Residue replacements in a nanobody against a Thermoleophilia anti-sigma factor antagonist

An arginine on a strand of the target, directly following another in a loop, marked a site crowded with charged side chains. Arginine offers a binder both a charged tip and a long stem to pack against. The target was an anti-sigma factor antagonist from Thermoleophilia, and the binder a 113-residue nanobody.

Target sequence: MRRLRRRRGSLGSVTILEFETREQADRACVALRGELDLSTAEKVERELHRIEKTGTKLVVLDLSALTFLDSTGLRLIVGADQRARRSDRRLAVVRGPATIQRVFTITKLDERLEMVDSAGQV

Starting nanobody sequence: DVQLQASGGGSVQAGGSLRLSCVASQNISDFRLIGWYRQVPGSQRERVALIFSNSISYAGSVEGRFTISRDNAKNSIYLQMNNLKPEDSAVYYCRALGSRSYWGQGTQVTVSS

Co-folded model of the target and the binder:
Amino acid sequence: MRRLRRRRGSLGSVTILEFETREQADRACVALRGELDLSTAEKVERELHRIEKTGTKLVVLDLSALTFLDSTGLRLIVGADQRARRSDRRLAVVRGPATIQRVFTITKLDERLEMVDSAGQV
Amino acid sequence: DVQLQASGGGSVQAGGSLRLSCVASQNISDFRLIGWYRQVPGSQRERVALIFSNSISYAGSVEGRFTISRDNAKNSIYLQMNNLKPEDSAVYYCRALGSRSYWGQGTQVTVSS
């Protein structure tokens, strides 16, 4: 069964993060647009937990339209990776723009995470 | 602390076959993802074939021609490449993902028409 679902990360006059979830029989892809930080991370984390509870074996977290990432957003991604490893679930991360990727390179998380250039490479 | 040694590359005519090998310095059953990537100059490293837990995944361009396998007793990962094409020419890298991601040094495959 294929299902397309679109969700917004926040509502109101200031929207700095949007995300879109696409669920397929063999995977779920969460695409982020905007800024993943202290103010926006909770909604994304709730969506990831919801997806994980569906029993999917492959989660794709797409950072290609992300414009900002702080330590809170980074902890969210690390937490998702840790949960995936404990549950024998595959987490693949689509690379963000160069400024975002520098965070992963400096912390060497690009060596820990399965990072890809596009969802098609998963 | 984990070392991967790739070998088996070389030159071959189109339609030929090669078998790549990658030997790990520790037990490969400890890695949740193992596999092969390739890179041509000026391009990003691309997925060729992966084993994740009980699942095998191939790039569409190699499916039906390449076969990934492993031998846990020899701590080795293999890529059997059949019906090779000039566009398969690249440096091939093995990868193992456990607590960290480890890469082999690479082995050159050159396919001439």
């Amino acid at each position: 069964m294929r299902r397309l679902r679109r969700r917004r990360g926040s509502l109101g006059s200031v929207t700095i993060l949007e995300f879109e979830t696409r669920e397929q029989a063999d995977r779920a892809c969460v695409a982020l647009r905007g800024e993943l930080d202290l103010s926006t991370a909770e909604k994304v984390e709730r969506e990831l937990h919801r997806i994980e509870k569906t029993g999917t074996k492959l989660v794709v977290l797409d950072l290609s339209a992300l414009t900002f990432l702080d330590s809170t957003g980074l902890r969210l991604i690390v937490g998702a990776d840790q949960r995936a490893r404990r549950s024998d679930r595959r987490l693949a991360v689509v690379r963000g723009p160069a400024t975002i990727q520098r965070v992963f390179t400096i912390t060497k998380l690009d060596e820990r995470l399965e990072m890809v250039d596009s969802a098609g490479q998963v | 602390d984990v070392q991967l040694q790739a070998s088996g590359g070389g030159s071959v005519q189109a339609g030929g076959s090669l078998r790549l090998s990658c030997v790990a310095s520790q037990n490969i059953s400890d890695f949740r993802l193992i596999g092969w990537y390739r890179q041509v100059p000026g391009s990003q490293r691309e997925r060729v074939a992966l084993i994740f837990s009980n699942s095998i995944s191939y790039a569409g361009s190699v499916e039906g021609r390449f076969t990934i396998s492993r031998d846990n007793a020899k701590n080795s990962i293999y890529l059997q490449m059949n019906n090779l094409k000039p566009e398969d020419s690249a440096v091939y890298y093995c990868r193992a993902l456990g607590s960290r991601s480890y890469w082999g040094q690479g082995t050159q495959v050159t396919v001439s028409s």

Numbering is sequential along each chain and follows no antibody scheme. Nothing was measured in a laboratory; all structures and effects were computed. At each step a script chose replacements in the parent, the best nanobody so far, within its binding loops CDR1, CDR2 and CDR3.

Step 1. The replacements were Arg32 to Tyr, Ser53 to Gly and Ser99 to Glu. Arg32 had lain against the like-charged target Arg85 and hydrogen-bonded to the target Arg89 backbone. Ser53 had hydrogen-bonded to target Asp88, and Ser99 had grazed target Arg85 and Arg112. Carrying all three, the binder formed a stronger predicted interaction and became the parent. Tyr32 kept the old contacts and added a hydrogen bond to the target Leu91 backbone, while Glu99 formed a salt bridge with target Arg112. Better charge matching probably outweighed the bond lost at position 53 and a new approach of binder Arg47 to target Arg90, although no replacement was isolated.

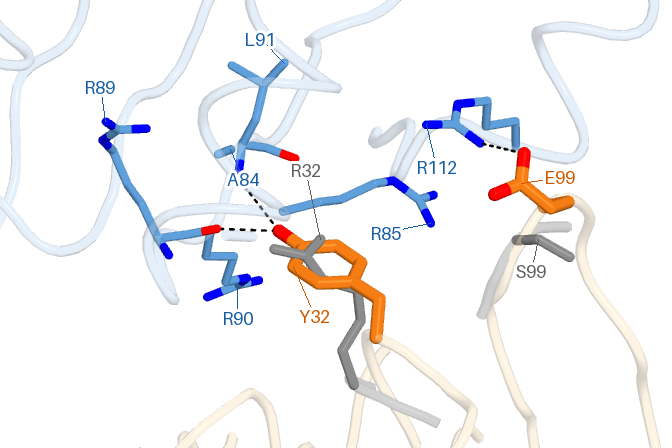
Arg32 to Tyr and Ser99 to Glu, with old side chains gray, new ones orange, and target residues including Arg85, Leu91 and Arg112 blue. In every panel, a dashed line is a polar contact in that particular model; the text goes by what most predictions agree on, which may be fewer bonds.

Step 2. CDR2 received Phe52 to Ile, Asn54 to Leu and Ser57 to Tyr. Phe52 had rested on target Arg89 and Arg90, while the other two had skimmed target Asp88 and Arg90, respectively. For this variant, predicted affinity fell sharply, and the parent was kept. No reliable binding arrangement emerged; losing an aromatic face against the arginines was one possible cause.

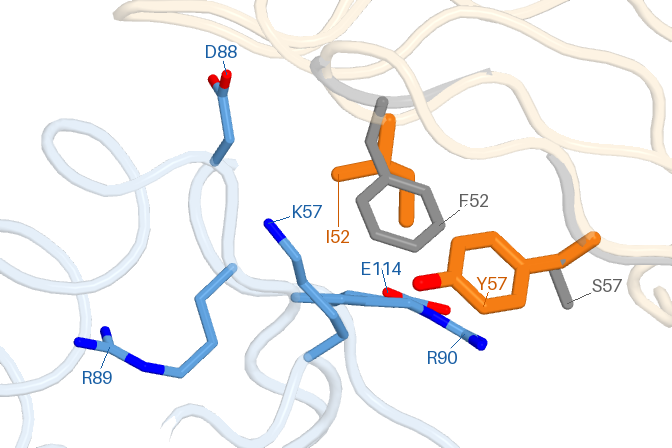
Phe52 to Ile and Ser57 to Tyr, overlaid on the parent's pose near target Arg89 and Arg90.

Step 3. This step combined Leu50 to Phe, Phe52 to Tyr and Gly98 to Pro. Leu50 and Phe52 had both met target Arg90, and the Gly98 backbone had hydrogen-bonded to target Arg85. The change was predicted to be strongly destabilizing for binding and was dropped. Its contacts were uncertain, but crowding at position 50 or a proline-constrained CDR3 could have contributed.

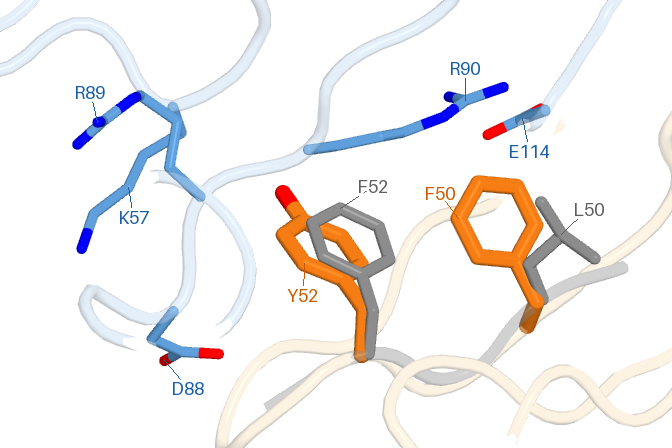
Phe52 to Tyr and Leu50 to Phe beside target Arg89 and Arg90.

Step 4. Tyr32 to Glu accompanied Glu99 to Tyr and Arg100 to Tyr. Tyr32 had engaged target Arg85, Arg89 and Leu91, Glu99 had paired with target Arg112, and Arg100 had brushed target Glu111 and Arg112. With these replacements, the modelled interaction was far weaker than that of the parent, which remained. The binder could not be placed reliably, perhaps because ring packing and a salt bridge were removed together.

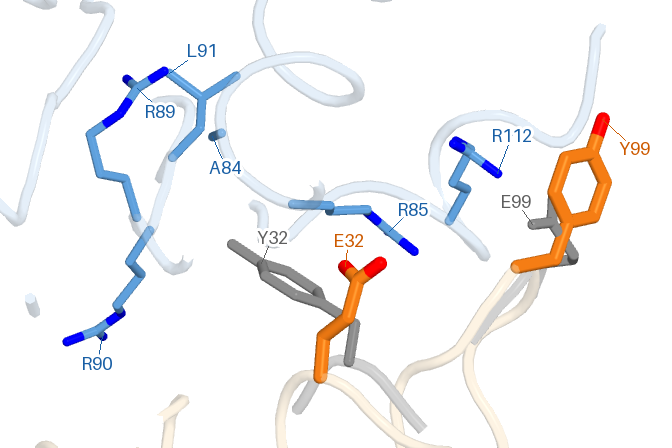
Tyr32 to Glu and Glu99 to Tyr near target Arg85 and Arg112.

Step 5. The sole replacement was Arg95 to Lys, at a CDR3 position in faint contact with target Glu111, Leu113 and Glu114. Predicted affinity stayed about level, and the parent was retained. Lys95 only grazed target Glu114, suggesting that exchanging one positive side chain for another mattered little here.

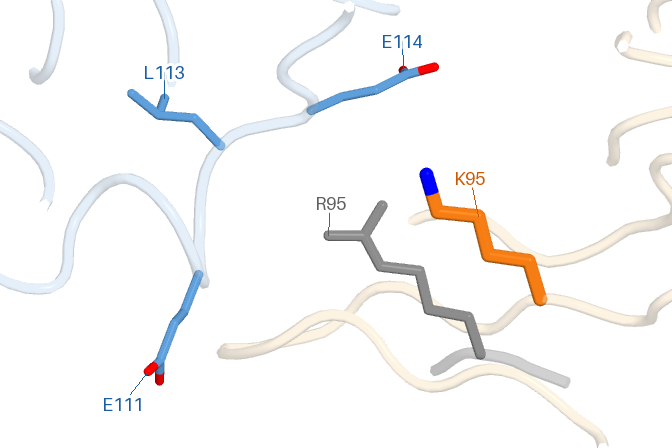
Arg95 to Lys with target Glu111, Leu113 and Glu114.

Step 6. CDR3 received Glu99 to Leu, Arg100 to Asn and Ser101 to Thr. Glu99 had bridged to target Arg112, Arg100 had made marginal contacts, and Ser101 had shared a main-chain hydrogen bond with target Glu111. The computed verdict was a large destabilization of binding, and the set was discarded. No dependable complex resulted. Leucine could not keep the salt bridge, and branched threonine may have disturbed the backbone pairing.

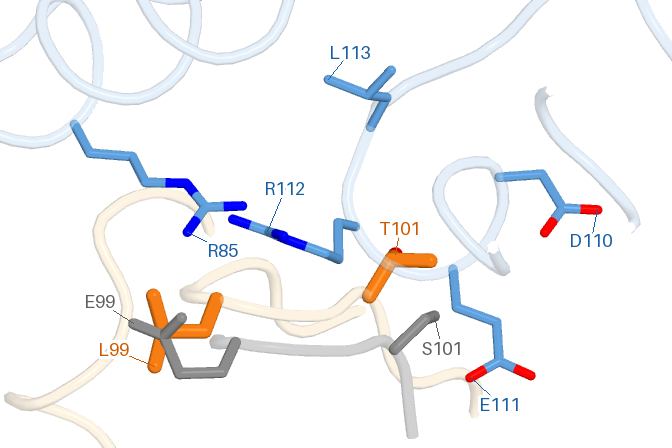
Glu99 to Leu and Ser101 to Thr near target Glu111 and Arg112.

Step 7. The replacements were Asn54 to Lys, Ser57 to Glu and Leu97 to Arg. The first two positions had scarcely reached the target, whereas Leu97 had leaned on target Arg112. This binder was predicted to interact much more weakly than the parent and was set aside. Its placement was unresolved, though a new positive charge beside target Arg112 was a plausible liability.

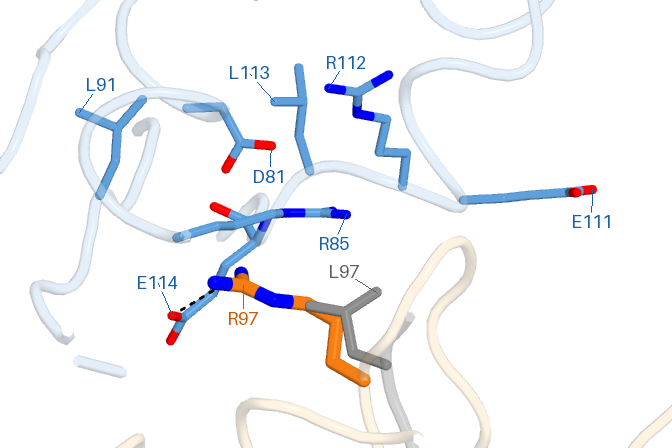
Leu97 to Arg among target Arg85, Arg112 and Glu114.

Step 8. Tyr32 to Trp came with Phe52 to Arg and Leu97 to Asp. The old side chains had covered target Arg85, the Arg89 and Arg90 pair, and Arg112, respectively. Expected affinity dropped steeply, leaving the parent in place. No trustworthy contacts were available, but altering the size or charge of three packing residues probably spoiled the fit.

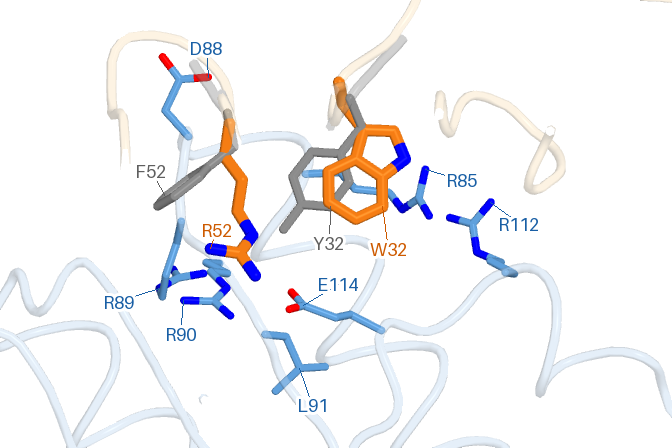
Tyr32 to Trp and Phe52 to Arg, overlaid on the parent's pose near target Arg85, Arg89 and Arg90.

Step 9. This step joined Leu50 to Phe, Phe52 to Tyr and Ser57 to Glu. All three positions had bordered target Arg90, Ser57 only lightly. The combination was modelled as severely destabilizing for binding and was not kept. The geometry was again uncertain. Two replacements were shared with step 3, which cast suspicion on that pair without separating them.

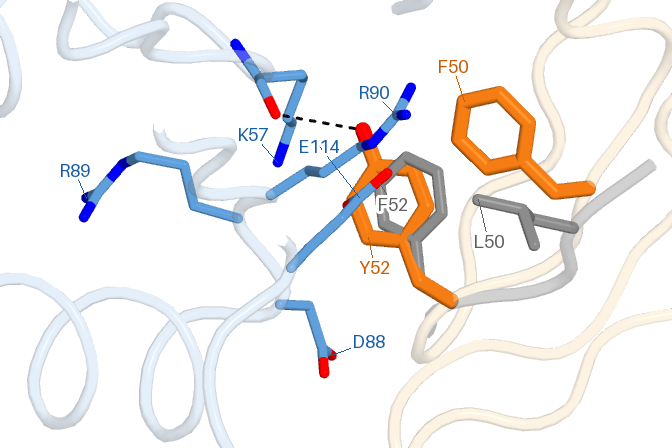
Phe52 to Tyr and Leu50 to Phe with target Arg89, Arg90 and Glu114.

Step 10. Leu97 to Pro was made alone, where leucine had lain against target Arg112. Carrying proline, the binder had a far weaker predicted interaction, so the parent stood. No convincing pose was found. Proline shortens the side chain, removes an amide hydrogen and restricts the backbone, so lost packing or an altered loop may have been responsible.

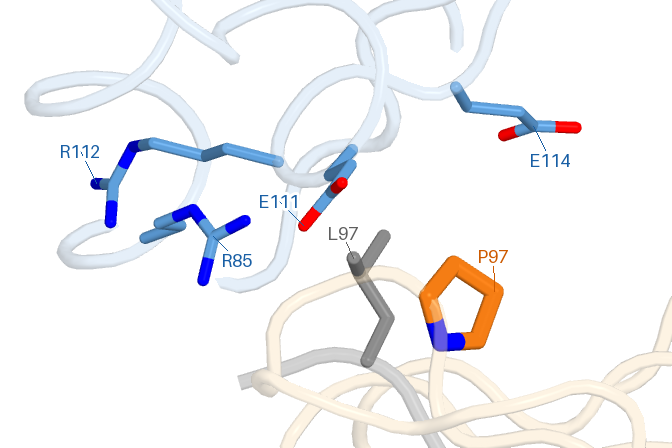
Leu97 to Pro, overlaid on the parent's pose near target Arg112 and Glu114.

Step 11. Ser57 to Leu changed a residue that had just reached target Arg90. Predicted affinity fell far below that of the parent, which was kept. Leu57 made the same slight contact, so the contacts did not explain the loss.

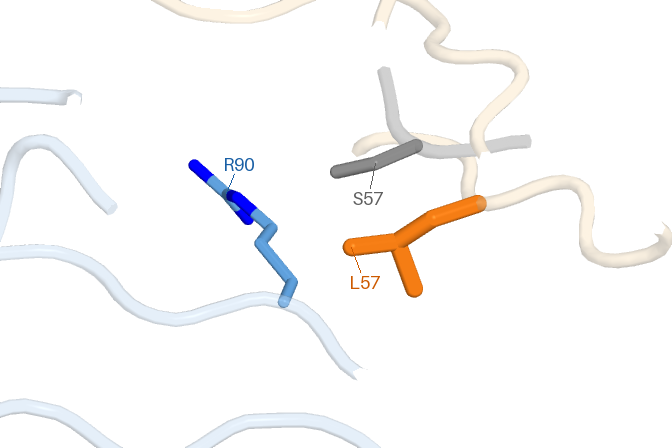
Ser57 to Leu beside target Arg90.

Step 12. The replacements were Leu33 to Ile, Phe52 to Tyr and Arg95 to Lys. Leu33 and Arg95 had made glancing contacts around target Glu114, and Phe52 had covered target Arg89 and Arg90. The set was predicted to stabilize binding, and all three passed into the new parent. Ile33 now pressed against target Arg90, Tyr52 preserved the ring's packing, and Lys95 stayed peripheral. Binder Tyr32 gained packing with target Arg89, and binder Ser101 another hydrogen bond to the target Glu111 backbone. Since Lys95 alone had been neutral, the gain probably arose at position 33, 52 or both. Tolerance of Tyr52 also pointed toward its companions as the trouble in steps 3 and 9.

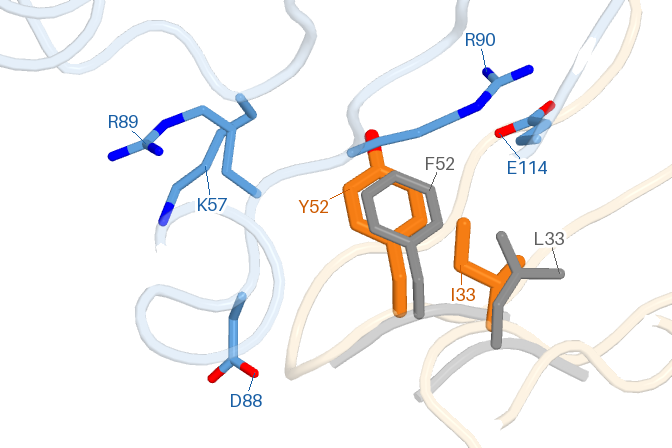
Phe52 to Tyr and Leu33 to Ile near target Arg89, Arg90 and Glu114.

Step 13. Tyr32 to Phe accompanied Tyr52 to Lys and Ser55 to Phe. Tyr32 had hydrogen-bonded to the target backbone at Arg89 and Leu91, Tyr52 had rested on the arginine pair, and Ser55 had skimmed target Lys57. The modelled interaction was much weaker than the parent's, and the variant was dropped. Its pose was indeterminate. Losing the hydroxyl at position 32 and placing lysine among arginines were both possible causes.

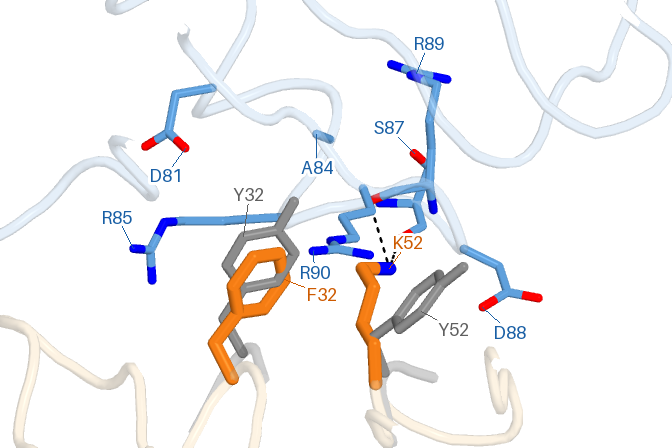
Tyr32 to Phe and Tyr52 to Lys near target Arg85, Arg89 and Arg90.

Step 14. This step combined Tyr52 to Arg, Glu99 to Leu and Ser101 to Gln. Tyr52 had met target Arg89 and Arg90, Glu99 now only brushed target Arg85, Glu111 and Arg112, and Ser101 had bonded to the target Glu111 backbone. Computed affinity fell heavily, and the parent remained. No credible complex emerged. Charge repulsion at position 52 may have contributed, consistent with steps 8 and 13.

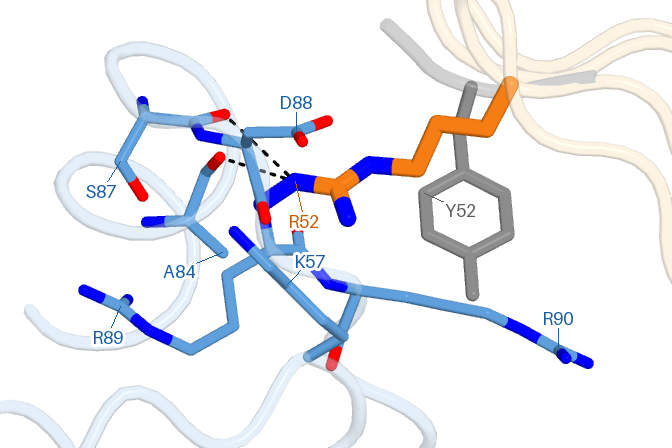
Tyr52 to Arg beside target Lys57, Arg89 and Arg90.

Step 15. Leu50 to Ile came with Ser55 to Tyr and Leu97 to Phe. Leu50 had abutted target Arg90, Ser55 had grazed target Lys57, and Leu97 had sat against target Arg112 and Glu114. The predicted effect on binding was strongly destabilizing, and the set was discarded. With no reliable structure, a mismatch of branching or bulk was only a conjecture.

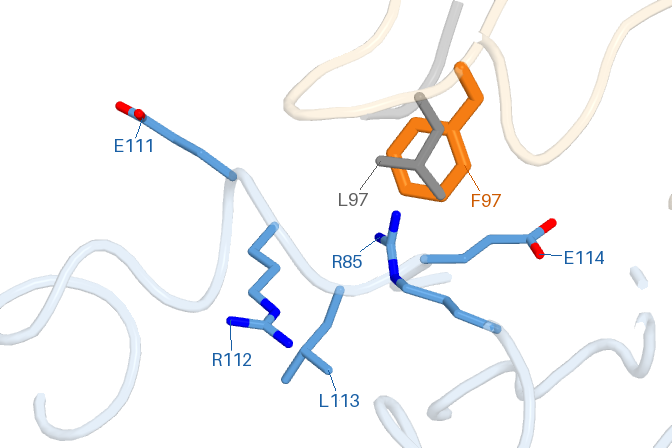
Leu97 to Phe near target Arg112 and Glu114.

Step 16. The replacements were Leu50 to Lys, Ser57 to Asn and Gly98 to Ser. Leu50 and, faintly, Ser57 had touched target Arg90, while the Gly98 backbone had bonded to target Arg85. This binder was expected to interact far more weakly than the parent and was not retained. Its position was uncertain. Lysine may have repelled target Arg90, or the loop may have needed glycine's flexibility.

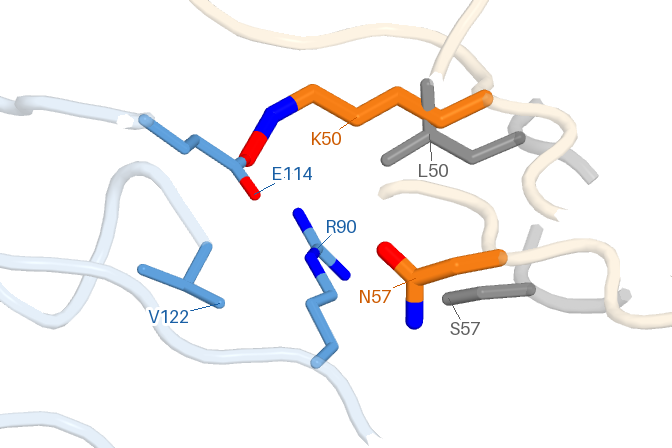
Leu50 to Lys and Ser57 to Asn with target Arg90, Glu114 and Val122.

Step 17. Tyr52 to Trp was made alone, where tyrosine had lain across target Arg89 and Arg90. Predicted affinity rose, and the variant became the parent. Trp52 kept both contacts and added a hydrogen bond to the target Lys57 backbone. The indole probably suited this patch by combining a broad face for the arginines with a hydrogen-bond donor.

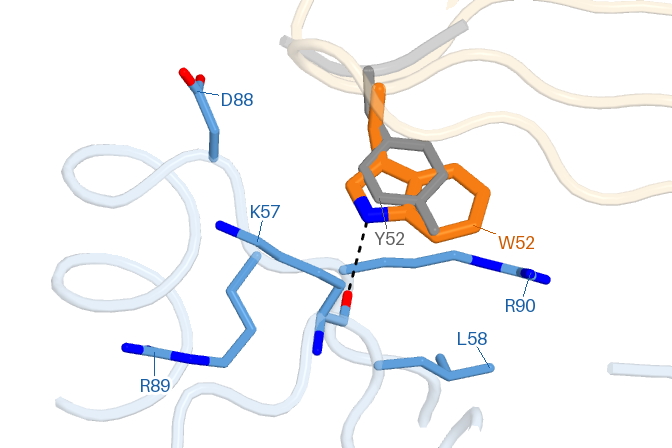
Tyr52 to Trp with target Lys57, Arg89 and Arg90.

Step 18. Arg100 to Leu altered a residue that had rested against target Glu111. The replacement was predicted to destabilize binding, and the parent was kept. Leu100 still packed there, so the loss may have reflected removal of a positive charge near the glutamate.

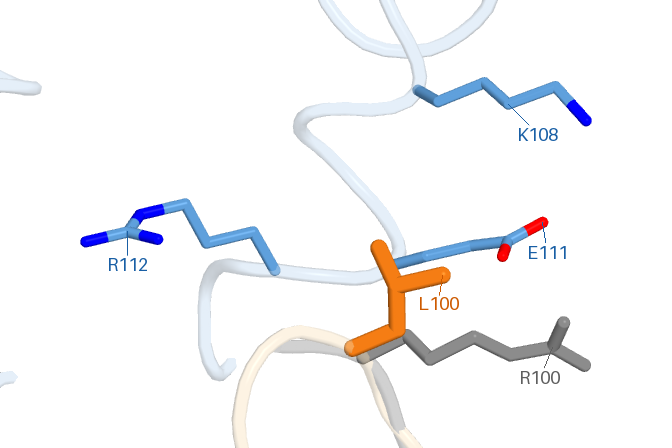
Arg100 to Leu near target Lys108, Glu111 and Arg112.

The best design overall came from step 17, with a confidently modelled interface and far better predicted binding than the start. It carried Arg32 to Tyr, Leu33 to Ile, Phe52 to Trp, Ser53 to Gly, Arg95 to Lys and Ser99 to Glu.

Final nanobody sequence: DVQLQASGGGSVQAGGSLRLSCVASQNISDFYIIGWYRQVPGSQRERVALIWGNSISYAGSVEGRFTISRDNAKNSIYLQMNNLKPEDSAVYYCKALGERSYWGQGTQVTVSS

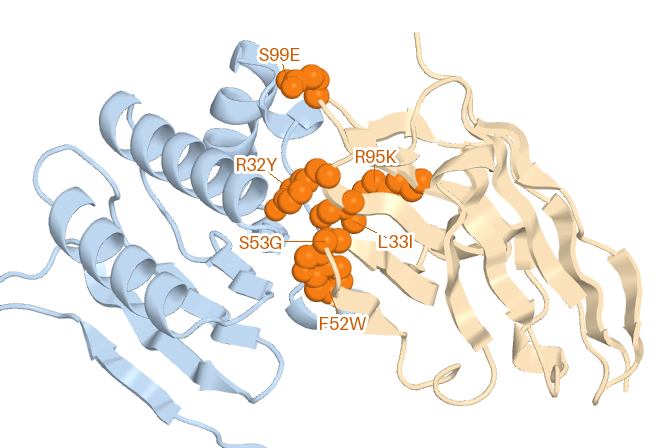
The whole final complex, with the target pale blue, the binder pale orange and side chains differing from the start as orange spheres.

The predictions favored a binder that covered the target's arginines with uncharged side chains and hydrogen-bonded to its backbone. Aromatic residues with a donor did both: Tyr32 around target Arg85, Arg89 and Leu91, and Trp52 around target Lys57, Arg89 and Arg90. Only the Trp52 gain was isolated. Aliphatic Ile33 met target Arg90, and the favored designs kept leucine at positions 50 and 97. In CDR3, they placed acidic Glu99 by target Arg112 and basic Arg100 by target Glu111, with backbone hydrogen bonds from Gly98 and Ser101. Framework Gln44 and Arg47 contacted the target's C-terminal end but were never varied.

As single replacements, the predictions disfavored proline at binder position 97 and leucine at 57 or 100. Less certainly, because these came in combinations, they disfavored positive charge at 50, 52 or 97, a nonaromatic residue at 52, and replacement of Tyr32, Leu50, Gly98, Glu99 or Ser101.